Interviewer: The target is small ribosomal subunit protein bS18 from Syntrophus aciditrophicus.

Target sequence: MAYERRSRPSGPRKKFFHRRKYCKFCSDSTIKIDYKRPDILHDYITERGKIMPRRITGSCSKHQRELTQAIKRARSIALLPFVVTEGR

Starting minibinder: SNIAFLFLLLMYAAAKMQGDEEAARLAMRALKKYLKNAKKFHEYYLRQVQKAVKEGDHEKLRKILRDFAQQ

In silico complex, binder last:
Amino acid sequence: MAYERRSRPSGPRKKFFHRRKYCKFCSDSTIKIDYKRPDILHDYITERGKIMPRRITGSCSKHQRELTQAIKRARSIALLPFVVTEGR
Amino acid sequence: SNIAFLFLLLMYAAAKMQGDEEAARLAMRALKKYLKNAKKFHEYYLRQVQKAVKEGDHEKLRKILRDFAQQ
Repeated sequence: MAYERRSRPSGPRKKFFHRRKYCKFCSDSTIKIDYKRPDILHDYITERGKIMPRRITGSCSKHQRELTQAIKRARSIALLPFVVTEGR
Repeated sequence: SNIAFLFLLLMYAAAKMQGDEEAARLAMRALKKYLKNAKKFHEYYLRQVQKAVKEGDHEKLRKILRDFAQQ
């Protein structure tokens, strides 16, 4: 008998680990993974500048690969106007 | 995080310098979301970036972004 009506405190071990939700990019076609969309991409970059792993993003393997490429491309393109002058 | 904010600053600056106003608008919207709970130094750096972009001063812009990245 569970007196705590809404809680299963002895058992919540993998809920947050199980991020097997539907890939939001498969589910919502209005969201496009694009290197020119920093408003989308920035949510998938960690505090150390790494791309968030797939378990955290919940993305399918295809869209995770697209996220990775878009973020890498956005970084490279955004840096070009500023770091290219270092050697000159 | 500082890295994500730096990423957005870079995207905004690059978009403004390329005349891509749509990308700049999207970057600024994301920057404003960050600023909602950000420290005053984030606001300071955004304002410095905007000023340098308006002046077309690439060297100043590069210095500002480098200084922020070292925070």

All structures and outcomes here are computed predictions rather than measurements, so real binding may differ.

What does H58Y do to the binder?

Designer: It is predicted to bind about as well as the start, which remains the incumbent, the best design so far. His58, in the binder's fourth helix, has no steady target contact, and the tyrosine design cannot be placed reliably enough to say whether it makes one.

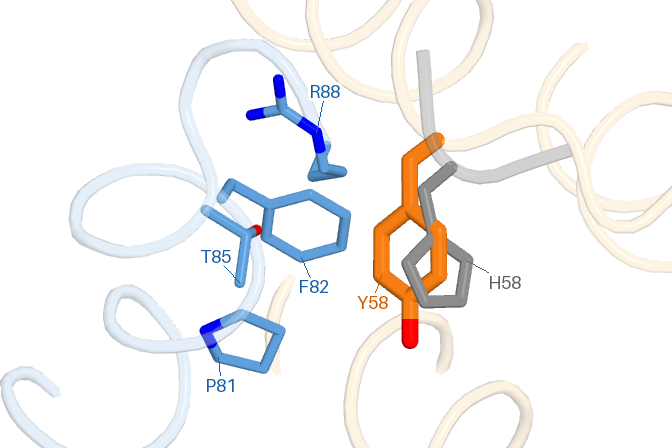
H58Y near target Pro81, Phe82, Thr85 and Arg88, with the old side chain gray, the new one orange and target residues blue. Each close-up shows one of several predicted models, with close polar atoms joined by dashes; only those that persist from model to model count as bonds in the text.

Interviewer: And F7Y, in the first helix?

Designer: That design is a poorer predicted binder. Binder Phe7 nestles among the target's Pro38, Leu41, His42, Ile45, Ala74 and Arg75. The new pose is uncertain, but this largely nonpolar pocket may offer an added hydroxyl neither room nor a hydrogen-bond partner.

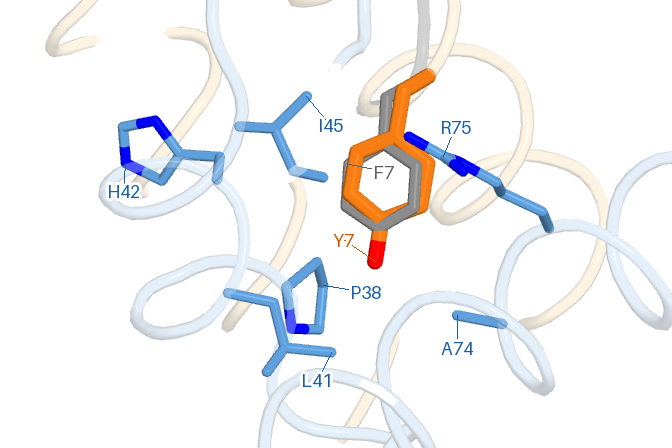
F7Y among target Pro38, Leu41, His42, Ile45, Ala74 and Arg75.

Interviewer: What about L8N, next door?

Designer: It is predicted to bind worse. Binder Leu8 rests against target Pro38 and His42. Polar asparagine probably covers those rings less well, though there is no dependable pose to confirm it.

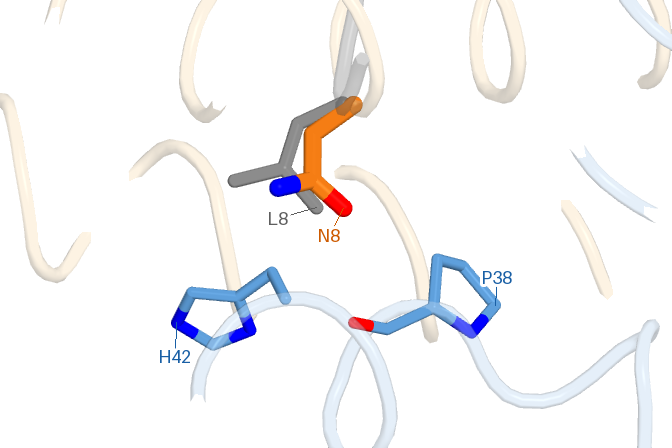
L8N, laid onto the earlier design's pose, beside target Pro38 and His42.

Interviewer: How does Y34K fare in the second helix?

Designer: Predicted binding is about the same. Lysine reaches target His42, whereas tyrosine has no steady partner. Binder Ala4 gains packing and a backbone hydrogen bond with target Glu47, and binder Ala30 meets His42. However, binder Phe7 loses target Pro38, Leu41 and His42, so gains and losses may cancel.

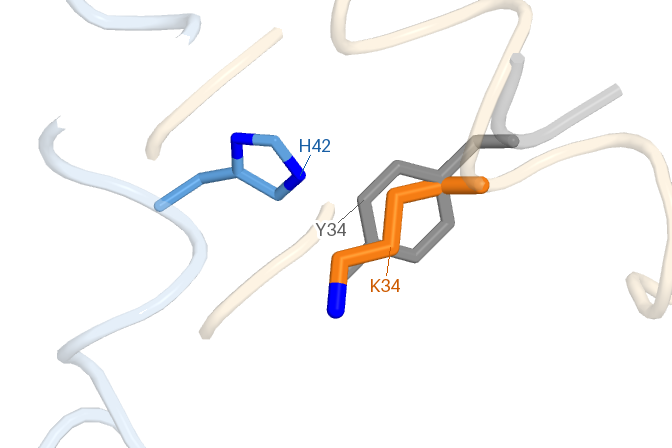
Y34K beside target His42.

Interviewer: And S1A, at the binder's tip?

Designer: It is an equivalent predicted binder. Ser1's contact with target Glu47 disappears, but binder Asn2 leans on that glutamate and binder Ile3 hydrogen-bonds to it, backbone to backbone. Binder Phe7 also loses target His42. The serine seems dispensable, perhaps because its neighbours take over.

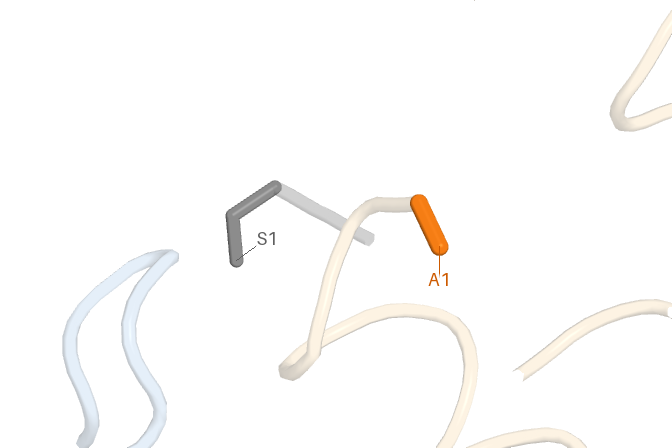
S1A, with the old binder laid onto the new pose and no target residue close enough to draw.

Interviewer: What happens with A14M?

Designer: The design is predicted to bind no better or worse. Ala14, in the binder's first helix, only grazes target Ala78 and Phe82. Methionine offers more reach, but where it settles is unclear.

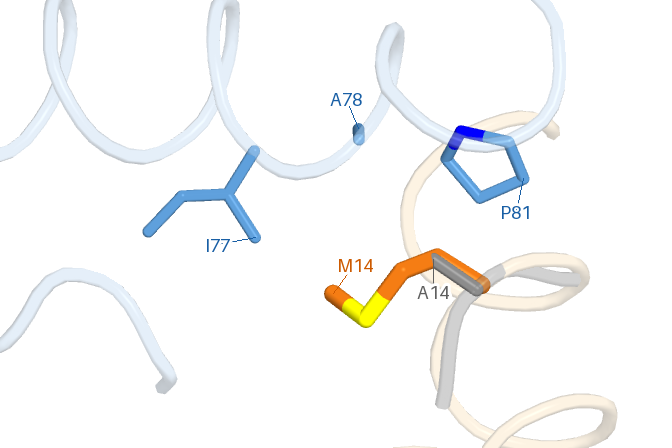
A14M near target Ile77, Ala78 and Pro81.

Interviewer: And M11A, a turn earlier?

Designer: This is a poorer predicted binder, so the start is still the incumbent. Binder Met11 lies against target Pro38 and Ala74. Alanine is probably too short to span that space, although its pose is unreliable.

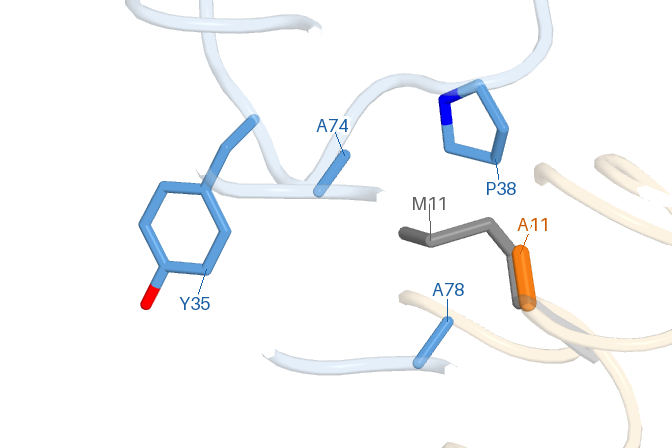
M11A near target Tyr35, Pro38, Ala74 and Ala78.

Interviewer: What does L61I do in the fourth helix?

Designer: It is predicted to bind better and becomes the incumbent. Both isomers touch target Phe82, while binder His58 gains contact with that ring and binder Leu65 loses it. Isoleucine branches closer to the backbone, which may adjust the fit around the ring.

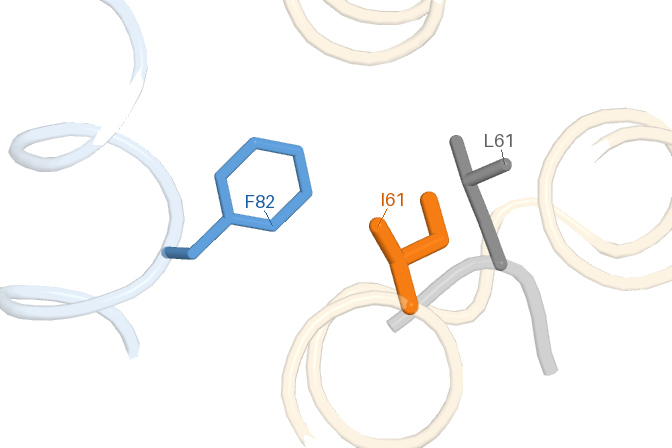
L61I beside target Phe82.

Interviewer: With Ile61 in place, what about F7I?

Designer: That makes a far poorer predicted binder. In the incumbent, Phe7 contacts target Leu41, His42, Ile45, Ala74 and Arg75; the isoleucine design has no trustworthy placement. Together with F7Y, this suggests the pocket prefers a flat, wholly nonpolar ring, and that hydrophobicity alone is insufficient.

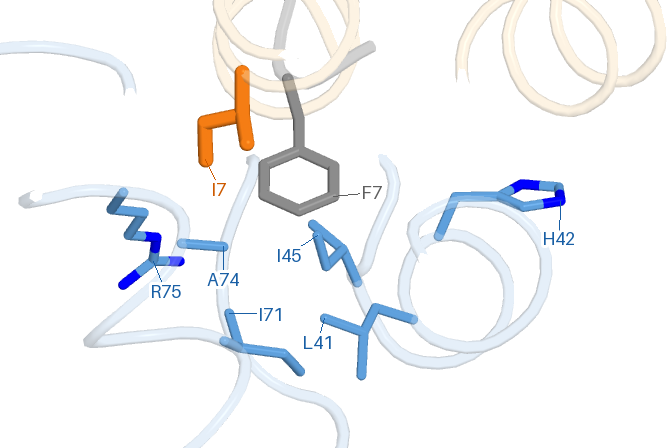
F7I among target Leu41, His42, Ile45, Ile71, Ala74 and Arg75.

Interviewer: And E59D?

Designer: Predicted binding hardly changes. Glu59, in the binder's fourth helix, just brushes target Arg88. The shorter aspartate keeps the charge but has no steady contact, so there seems little to lose here.

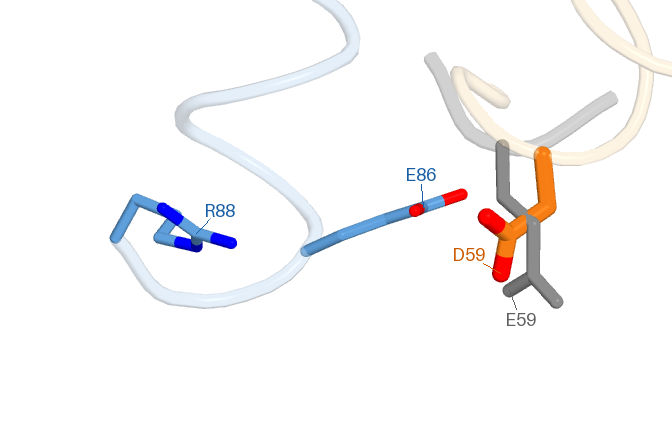
E59D near target Glu86 and Arg88.

Interviewer: How about A23T, in the second helix?

Designer: It is a far better predicted binder, making L61I+A23T the incumbent. Alanine scarcely reaches target Lys36 and Pro38, whereas threonine sits against Pro38, and binder Met17 picks up target Phe82. The small branched side chain plausibly fills a gap beside the proline, though these modest changes may not explain so large a gain.

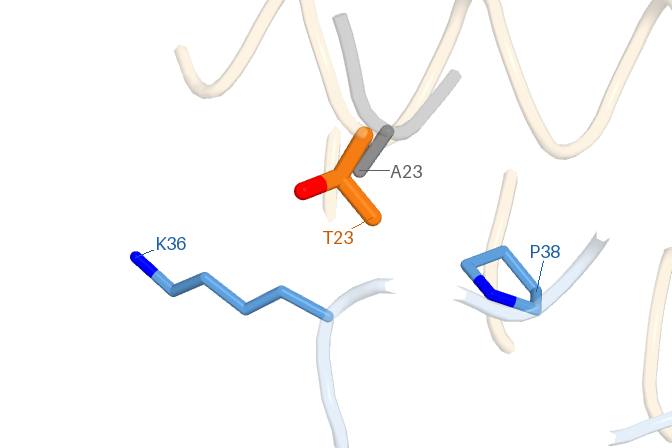
A23T beside target Lys36 and Pro38.

Interviewer: What comes of H58I?

Designer: It is predicted to bind much like the incumbent, which stays. Binder His58 now touches target Pro81 and Phe82. Isoleucine keeps only Phe82, while binder Leu26 gains target Arg37, possibly an even trade.

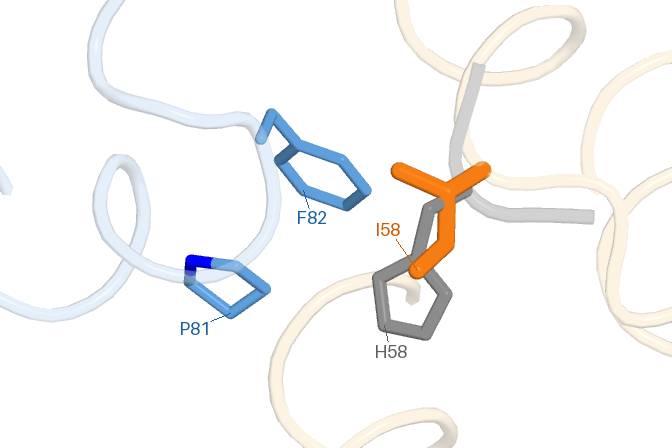
H58I beside target Pro81 and Phe82.

Interviewer: And A30H, in the second helix?

Designer: This design is predicted to bind worse. Alanine only skims target Asp39 and His42, and histidine presses on both. Binder Thr23 also gains a hydrogen bond to the backbone of target Lys36, and binder Leu26 meets target Arg37. Those additions do not explain the decline; crowding is one possibility.

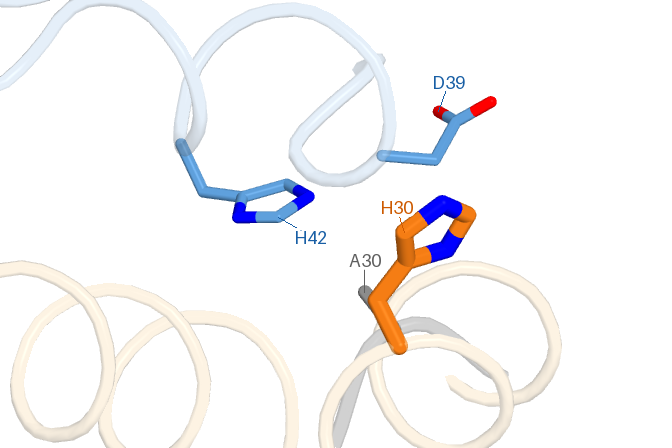
A30H beside target Asp39 and His42.

Interviewer: What does I3Y do, early in the first helix?

Designer: It gives a better predicted binder, and the incumbent becomes L61I+A23T+I3Y. Isoleucine touches only target Gly49, while tyrosine lies along Glu47, Arg48 and Gly49. The broad ring probably covers this loop more fully, outweighing binder Met17's lost contact with target Phe82.

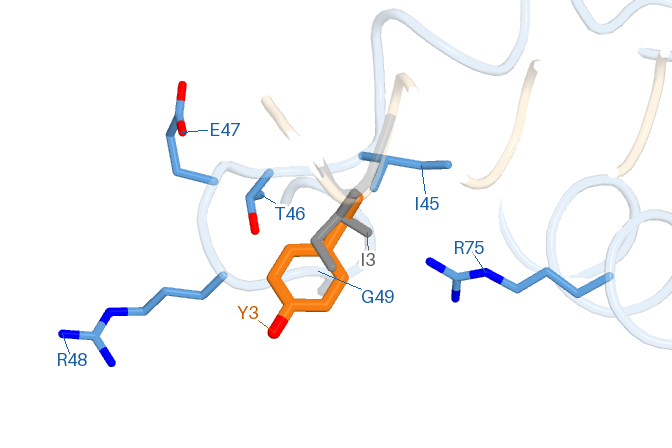
I3Y near target Ile45 through Gly49, and Arg75.

Interviewer: How does H58Y fare on this background?

Designer: It is a comparable predicted binder, so histidine stays. Here His58 contacts only target Phe82, and tyrosine adds Pro81. With histidine, isoleucine and tyrosine faring alike, this binder position appears tolerant.

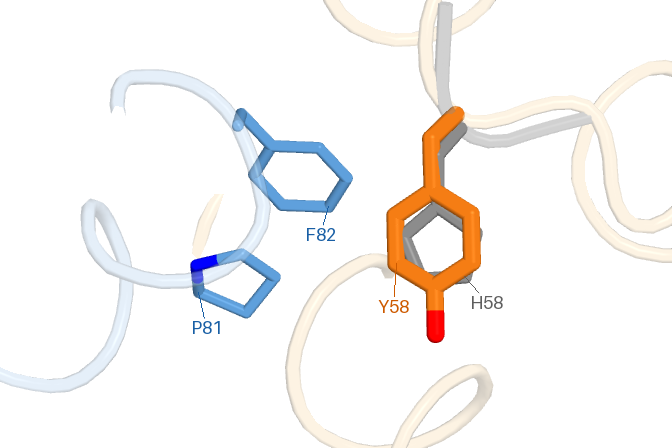
H58Y beside target Pro81 and Phe82.

Interviewer: And A30Y?

Designer: It is predicted to bind far worse. The incumbent's Ala30 already rests on target Asp39 and His42, and tyrosine meets the same partners. Meanwhile binder Leu26 loses target Pro38, and binder Arg62 loses target Val84. Since histidine also hurts, bulk here may push the binder out of its seat.

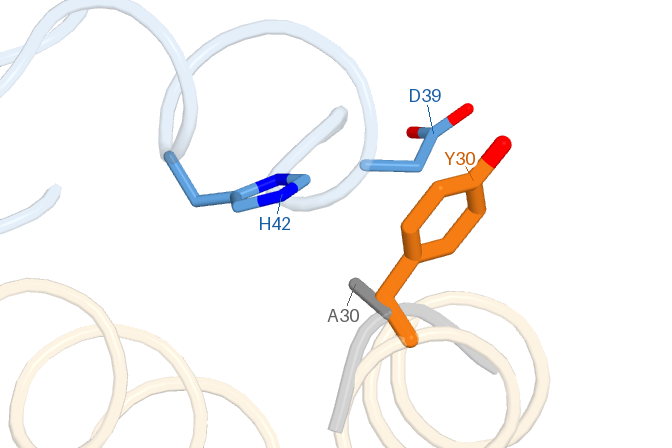
A30Y beside target Asp39 and His42.

Interviewer: What about M11Y?

Designer: The result is a far poorer predicted binder. Tyrosine keeps methionine's contacts with target Pro38 and Ala74, adds Ala78, and hydrogen-bonds to the backbone of target Tyr35. But binder Leu10 loses target Ala78 and Phe82, and binder Arg62 loses target Val84. A rigid ring may displace its neighbours where alanine underfills and flexible methionine fits.

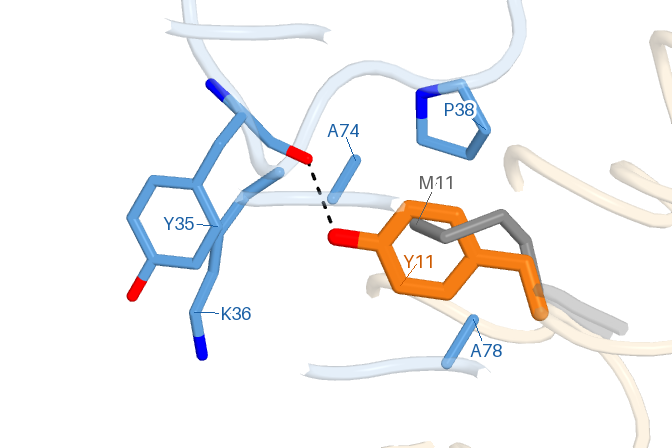
M11Y among target Tyr35, Lys36, Pro38, Ala74 and Ala78.

Interviewer: And R62M, in the fourth helix?

Designer: It is predicted to bind better, and the substitution is kept. Arginine touches target Phe82 and Val84, methionine only Phe82. Binder Met17 regains that ring as binder Ala13 loses it, and binder Gln18 reaches target Pro81. An uncharged side chain may suit this hydrophobic cluster better.

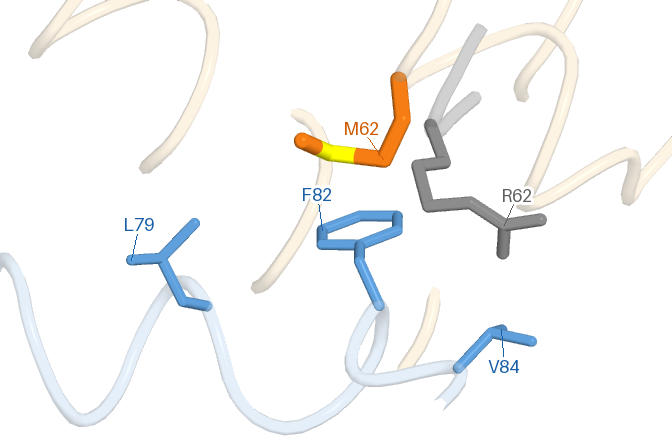
R62M near target Leu79, Phe82 and Val84.

Interviewer: Which design is best overall?

Designer: The one carrying I3Y+A23T+L61I+R62M. It is a far better predicted binder than the start, with a confidently modelled interface.

Its sequence: SNYAFLFLLLMYAAAKMQGDEETARLAMRALKKYLKNAKKFHEYYLRQVQKAVKEGDHEKIMKILRDFAQQ

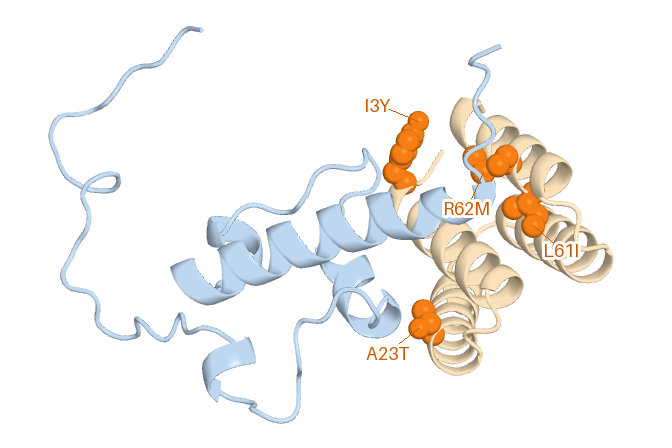
The final complex, with the target pale blue, the binder pale orange and the side chains of I3Y+A23T+L61I+R62M as orange spheres.

Interviewer: So what does this target want from a binder?

Designer: The predictions favor a closely fitted nonpolar face on the binder's first helix: Phe7 in the pocket around target Leu41, Ile45 and Ala74, Leu8 against target Pro38 and His42, and flexible Met11 between target Pro38 and Ala74.

Around that core, they favor a broad ring like binder Tyr3 along the target's Glu47 to Gly49 loop, and a small branched residue like binder Thr23 against target Pro38. Binder Leu10, Met17, Ile61 and Met62 give target Phe82 hydrophobic surroundings. Binder Asp20 forms a salt bridge with target Lys36, though no substitution tests its value.

They disfavor adding a hydroxyl or removing the ring at binder position 7, a small polar residue at 8, a tiny or aromatic one at 11, and bulky rings at 30. Extra contacts alone do not ensure better predicted binding; a side chain apparently also has to fit without unsettling the rest of the interface.